The target is a bacterial hydrogenase maturation protease, with this sequence: MTSNATPFTVQLRSDGYLVLPVSLAQRFFPADTLLAMPRGNELWLLPTRGPGGGGLLLKQRNPAGDRSVLVREVLHDDGPTGDLPAFWDDERGALRVALVPASSMTTQMTTHSFTDIS

The site spans strands rich in hydrophobic side chains, a glycine-rich loop, and a helix with its adjoining loop. The starting binder is a nanobody: QVQLVESGGGLVQTGGSLRLSCAASGRTGSIVLMGWFRQAPGKEREFVSSIILILDEPFYANSVKGRFTISRDNAKNTVYLQMNSLKAEDTAVYYCAAATTFRLDYYRERYYDYWGQGTQVTVSS

Here is the predicted structure of the unmutated complex.
Amino acid sequence: MTSNATPFTVQLRSDGYLVLPVSLAQRFFPADTLLAMPRGNELWLLPTRGPGGGGLLLKQRNPAGDRSVLVREVLHDDGPTGDLPAFWDDERGALRVALVPASSMTTQMTTHSFTDIS
Amino acid sequence: QVQLVESGGGLVQTGGSLRLSCAASGRTGSIVLMGWFRQAPGKEREFVSSIILILDEPFYANSVKGRFTISRDNAKNTVYLQMNSLKAEDTAVYYCAAATTFRLDYYRERYYDYWGQGTQVTVSS
């Protein structure tokens, strides 16, 4: 993983919901909306401007304020689930979630390919 | 509510070029993906190209890759399709479409929330 900052942990549940801790959601997604898209072996989450700004709505998951969003339709069916590492890419304005288990993430996110899907 | 209006269609000879435009108006802040579909007589509407607006990231159907280029002008809420090296099989009504979210199946028309009226492109020999 290429990182400029402190790594974060998010949870991708087997039912397709991505769960963001409240502190991460408040910090990077204050309007509770985002665009989710796959790029290589990562899931990119880009904040949008809130309701009416497009993207997916983050919904409160629990009394603590953790957020969740259904990402099943932007991911292939056979990717990893559970706790996943993430980092904030300040240059791109995106939270980049590695689609590999956190325990195996020491060097894997150095290569990705951007291609058309057709 | 979003309205999409296409322009730039017409008659052109094989090998020629056309540039289509799609102007969006209304609640355009909800749009994250804009693109083009086309429908030839007697055929189903098929994906041509789309672009993720905030990343300026394009996608193309294999049949148009290398010949068509999608681009946008943020200041004008307008998306363009530059069509070069046109072939007879490119003859169709071209529709602008917009979606409020991204899905892996972005090439399927059912995932687009707004549609224009279409503009005719006719390529003759």

Numbering is sequential along each chain, without an antibody scheme. Every structure and binding effect described here is computed, not measured. Each variant builds on the baseline, the best design so far.

What happens on changing binder isoleucine 31 to leucine and leucine 104 to tyrosine? Ile31, in CDR1, has no steady target contact; Leu104, in CDR3, rests against target Val74 and His76 and shares a backbone hydrogen bond with Glu73. Predicted affinity falls, and no reliable binding pose emerges to show which substitution is responsible.

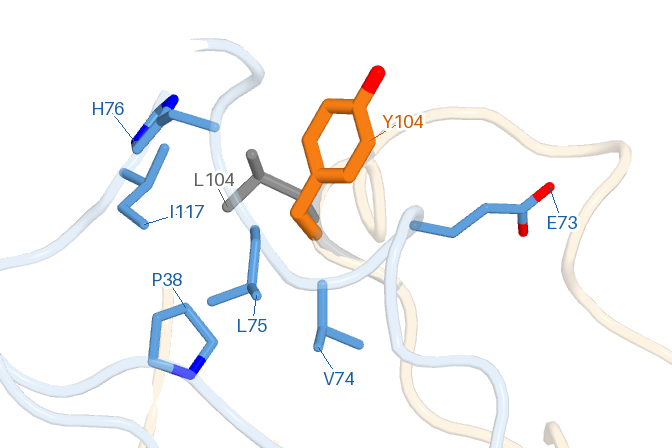
Leucine 104 (gray) to tyrosine (orange) near target Glu73, Val74 and His76 (blue), with the variant overlaid on the earlier pose. These views use one predicted model apiece and draw its polar contacts as dashes; the text counts only contacts that most of the models share.

How does leucine 104 to tyrosine fare alone, at the same contact with target Val74 and His76? Predicted affinity falls again. The pose is uncertain, but the larger, more polar ring may fit poorly where leucine sits.

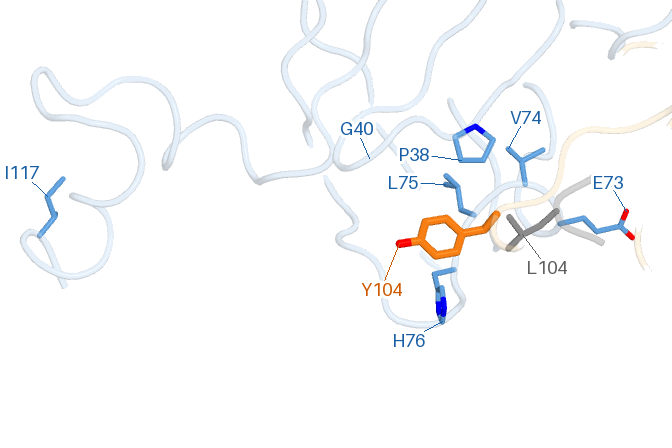
Leucine 104 to tyrosine beside target Val74, Leu75 and His76.

What about threonine 100 to lysine, in CDR3, where the binder's backbone hydrogen-bonds to that of target Gly55? Predicted affinity holds about level, and the baseline stays. Lysine keeps the bond, which suggests that the backbone matters more here than the side chain.

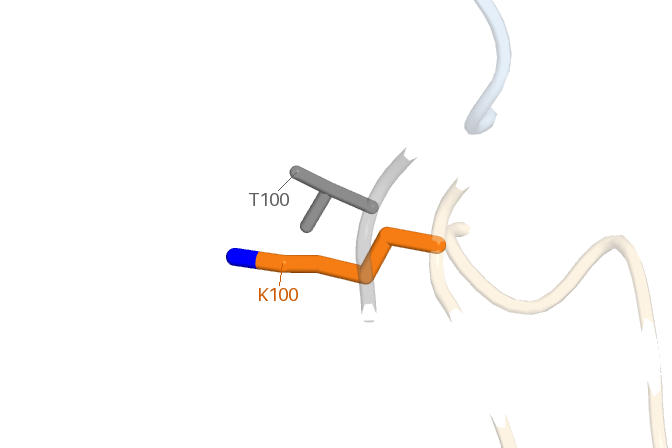
Threonine 100 to lysine, with no target residue close enough to draw.

In CDR2, binder Leu55 lies against target Met37 and Leu46. What follows from leucine 55 to valine? Predicted affinity falls, with no dependable pose. The shorter side chain may not reach across these hydrophobic strand residues.

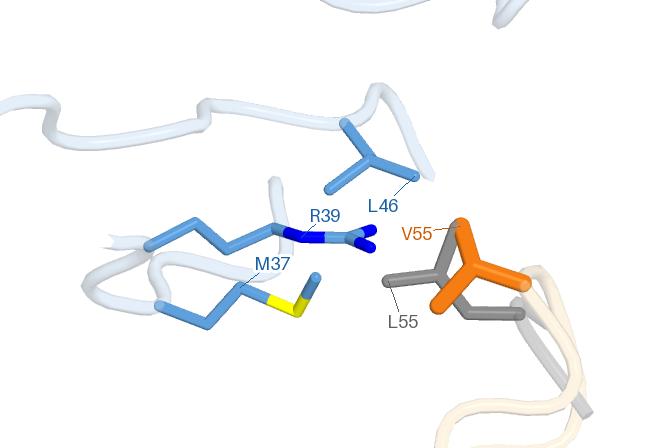
Leucine 55 to valine near target Met37, Arg39 and Leu46.

What if CDR2 takes both isoleucine 52 to leucine and phenylalanine 59 to histidine? Ile52 contacts target Met37, while Phe59 only grazes target Ile117. The pair lowers predicted affinity. The binder cannot be placed reliably, so contacts offer no explanation.

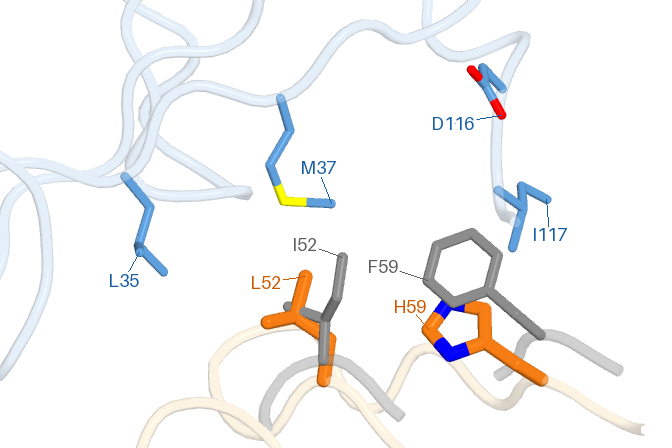
Isoleucine 52 to leucine and phenylalanine 59 to histidine near target Met37 and Ile117.

Binder Gly29, in CDR1, skims target Gly52 through Gly54, and binder Arg103, in CDR3, leans on target Glu73 in a salt bridge. How do glycine 29 to asparagine and arginine 103 to glutamine fare together? Predicted affinity falls, leaving the pose unresolved. Neutral glutamine cannot keep the charge pairing, a plausible cost, though losing glycine's flexibility could also matter.

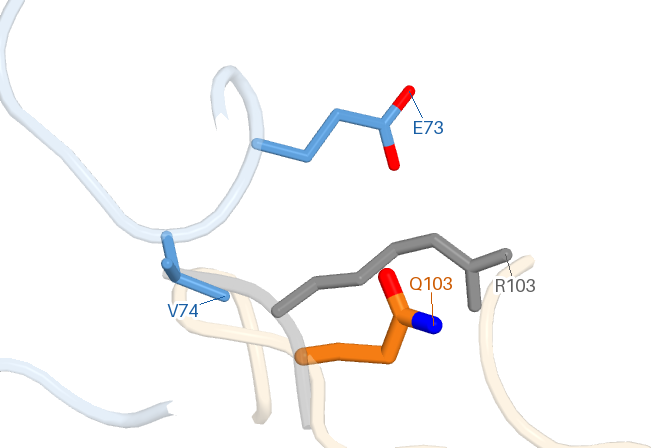
Arginine 103 to glutamine near target Glu73 and Val74, with the variant overlaid on the earlier pose.

What comes of threonine 101 to isoleucine with aspartate 105 to tyrosine, both in CDR3? Thr101 brushes target Gly55 and Leu56, and Asp105 has no lasting contact. Predicted affinity rises sharply, and both substitutions enter the baseline. Ile101 now settles against target Leu56, while Tyr105 lightly touches target His76. Giving the target's leucine a hydrophobic partner probably helps, but neither substitution can be credited alone.

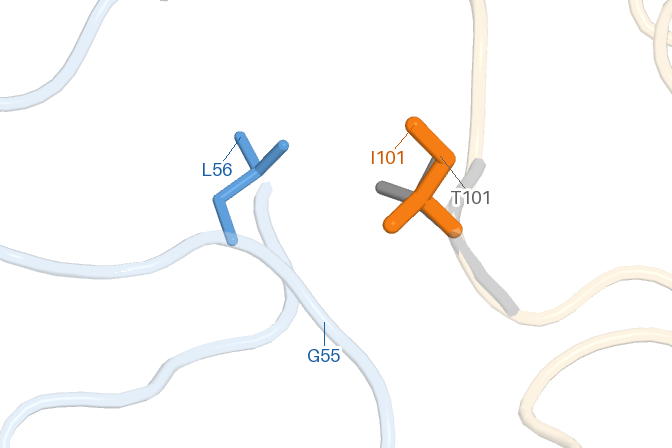
Threonine 101 to isoleucine beside target Gly55 and Leu56.

In this baseline, binder Leu55 contacts target Arg39 and Leu46, and binder Glu57, also in CDR2, forms a salt bridge with Arg39. What do leucine 55 to tryptophan and glutamate 57 to leucine do? Predicted affinity falls steeply, and no convincing pose appears. Crowding by tryptophan, loss of the charge pair, or both could be responsible.

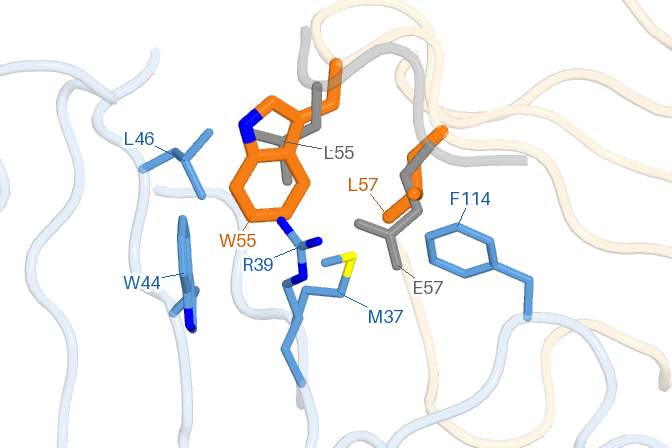
Leucine 55 to tryptophan and glutamate 57 to leucine near target Arg39, Trp44 and Leu46.

And isoleucine 52 to leucine with glutamate 57 to asparagine, altering the partners of target Met37 and Arg39, respectively? The fall in predicted affinity is large. Leu52 touches target Leu35 and Met37, and Asn57 also meets Met37, but the salt bridge is gone. The added packing seems a poor exchange for it, although leucine itself may also be unfavorable here.

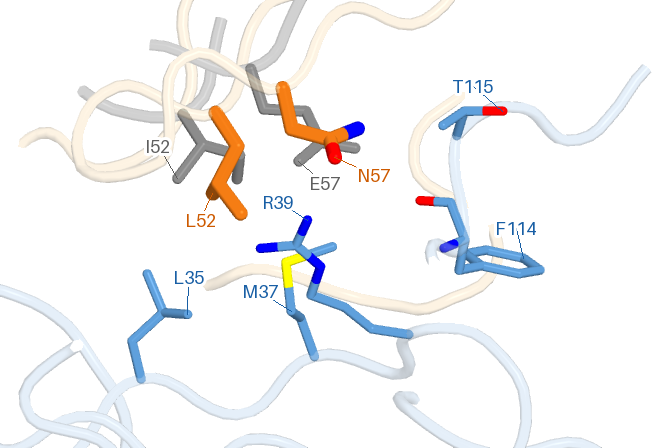
Isoleucine 52 to leucine and glutamate 57 to asparagine near target Leu35, Met37 and Arg39.

How about glutamate 57 to valine with phenylalanine 102 to methionine? Glu57 pairs with target Arg39, and Phe102, in CDR3, sits against target Met37 and Pro38. Predicted affinity falls far below the baseline. The pose is unreliable, but losing the charge, the flat aromatic ring, or both may loosen the hold on the strands.

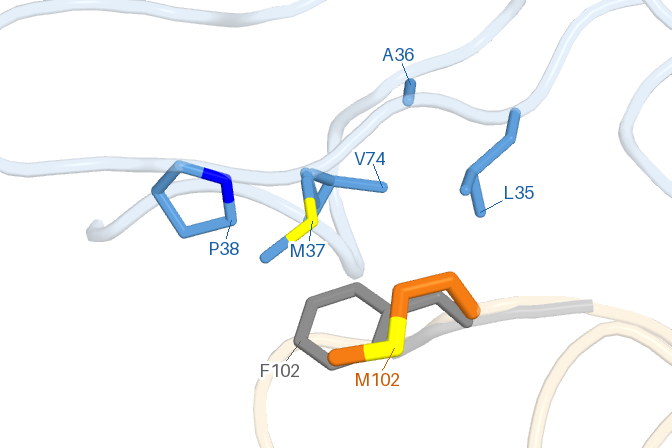
Phenylalanine 102 to methionine near target Met37 and Pro38, with the variant overlaid on the earlier pose.

What does isoleucine 52 to valine do at the contact with target Met37? Predicted affinity rises, and Val52 joins the baseline. It still touches Met37, so the contact alone does not explain the gain. Valine keeps isoleucine's branching near the backbone with one carbon fewer, perhaps letting CDR2 sit more comfortably.

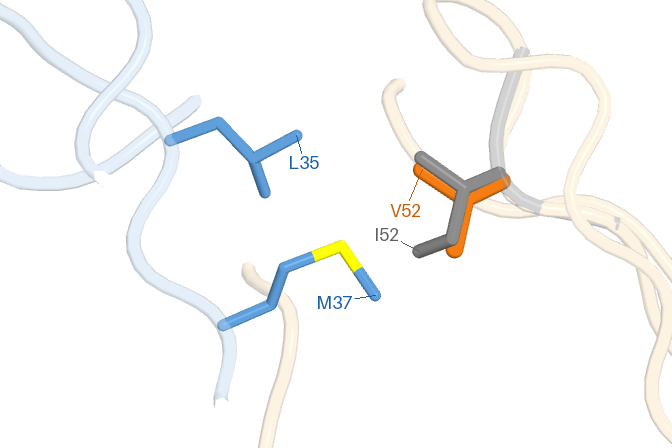
Isoleucine 52 to valine beside target Leu35 and Met37.

Binder Leu104 now lies against target Val74, Leu75 and His76, while binder Val52 meets target Met37. What results from valine 52 to tryptophan with leucine 104 to asparagine? Predicted affinity falls heavily, without a trustworthy pose. Tryptophan may be too bulky and asparagine too polar, but their effects cannot be separated.

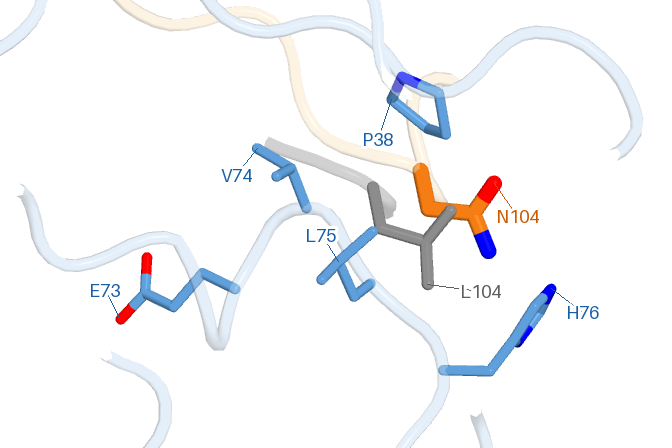
Leucine 104 to asparagine near target Val74, Leu75 and His76.

What of leucine 104 to serine alone, against those same target residues, Val74 through His76? Predicted affinity falls sharply. Serine keeps the backbone bond to target Glu73 and adds a hydrogen bond to that residue's backbone, but the packing disappears. The extra bond apparently cannot replace leucine's hydrophobic contact.

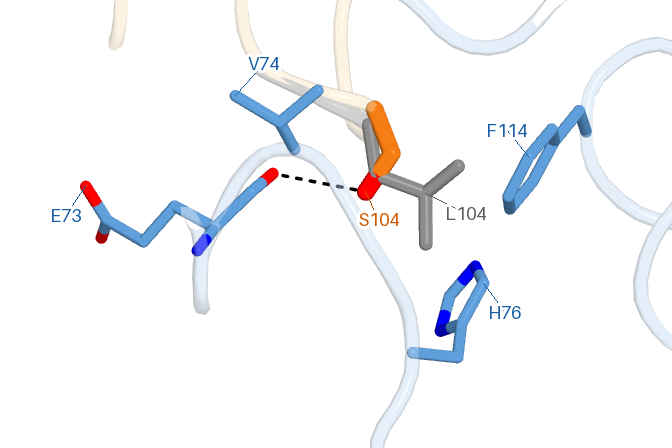
Leucine 104 to serine near target Glu73, Val74 and His76, with the old binder overlaid on the new pose.

Binder Leu55 currently nestles among target Met37, Arg39, Trp44 and Leu46. How does leucine 55 to glutamate turn out? There is a large fall in predicted affinity. Glu55 forms salt bridges with target Arg39 and Arg92 and still touches Leu46, but loses Met37 and Trp44. A charge sheds its surrounding water at a cost, which the bridges probably fail to repay on this largely hydrophobic patch.

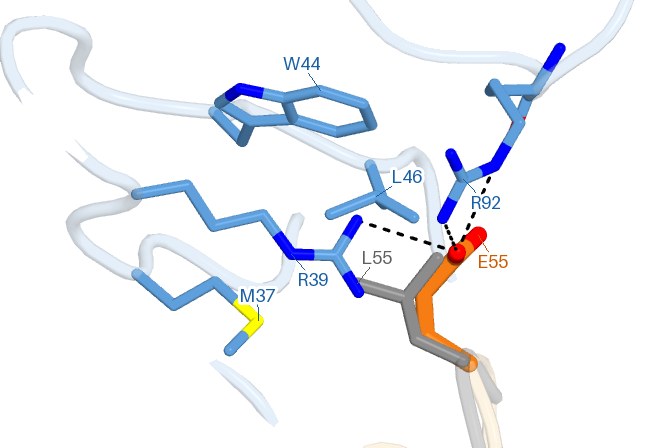
Leucine 55 to glutamate among target Met37, Arg39, Trp44, Leu46 and Arg92.

What if CDR3 takes leucine 104 to threonine and tyrosine 111 to phenylalanine? Leu104 covers target Val74 through His76, and Tyr111 just reaches target Glu73. Predicted affinity falls by a wide margin. Thr104 keeps the backbone bond and the packing with Val74 and Leu75, and now hydrogen-bonds to His76; Phe111 still grazes Glu73. A small polar residue may again be a weak substitute for leucine, though the lost tyrosine hydroxyl could contribute.

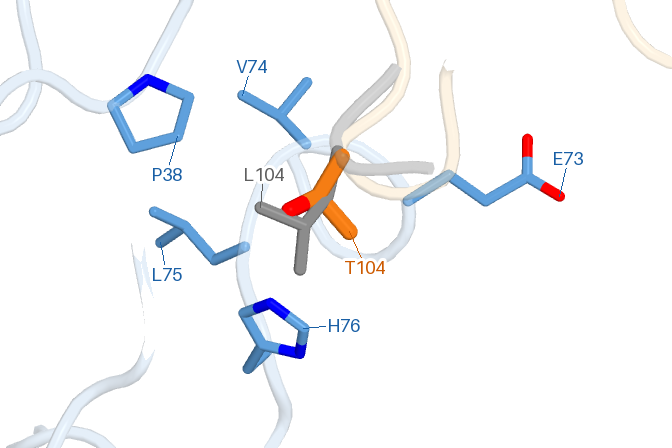
Leucine 104 to threonine beside target Glu73, Val74, Leu75 and His76.

How do phenylalanine 102 to leucine and tyrosine 111 to aspartate fare? Phe102 rests on target Met37 and Pro38, while Tyr111 makes slight contact with target Glu73. Predicted affinity falls steeply, and the pose is uncertain. Leucine may cover less surface than the ring, and aspartate may repel Glu73.

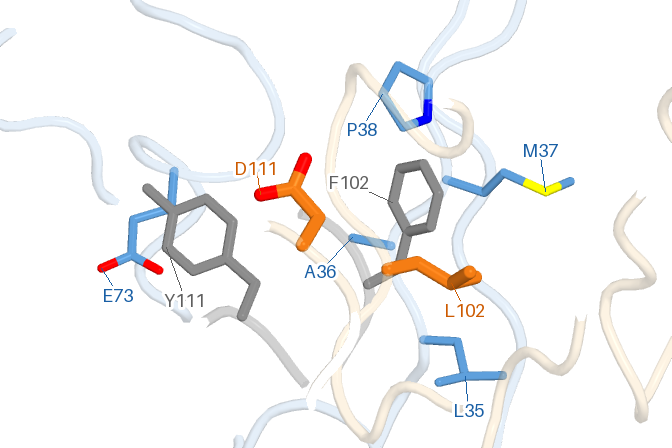
Phenylalanine 102 to leucine and tyrosine 111 to aspartate near target Met37, Pro38 and Glu73.

The best design carries isoleucine 52 to valine, threonine 101 to isoleucine and aspartate 105 to tyrosine. Its interface is confidently modelled, and its predicted affinity is far above the starting design's. Its sequence is: QVQLVESGGGLVQTGGSLRLSCAASGRTGSIVLMGWFRQAPGKEREFVSSIVLILDEPFYANSVKGRFTISRDNAKNTVYLQMNSLKAEDTAVYYCAAATIFRLYYYRERYYDYWGQGTQVTVSS

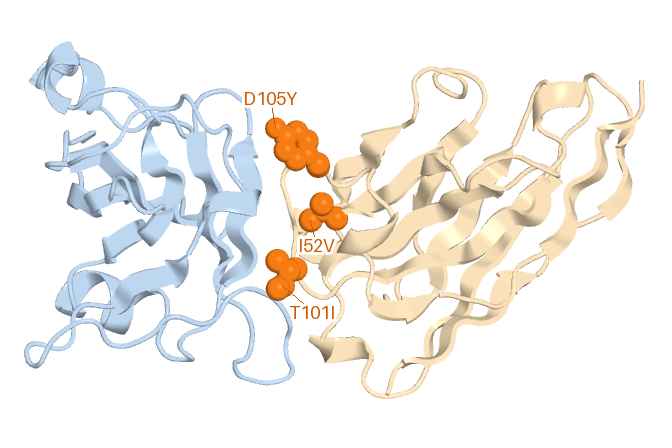
The final complex, with the target pale blue, the binder pale orange and the substituted side chains as orange spheres.

Against this target, the predictions favor well-sized hydrophobic side chains flanked by salt bridges. On the strands, that means binder Val52 against target Met37, binder Leu55 across target Met37, Trp44 and Leu46, and probably binder Phe102 over target Pro38. Binder Leu104 suits target Val74 through His76. Binder Ile101, against target Leu56, is favored together with binder Tyr105.

The predictions also support keeping binder Glu57 opposite target Arg39 and binder Arg103 opposite target Glu73, though neither is changed alone. Binder Ser30 and Thr100 hold the target's glycine-rich loop through backbone bonds, and position 100 tolerates lysine. Binder Val32 and Ile54 add packing whose importance is untested. The predictions disfavor shortening or charging Leu55, replacing Leu104 with tyrosine or a small polar residue, and trading hydrophobic packing at either position for new polar bonds.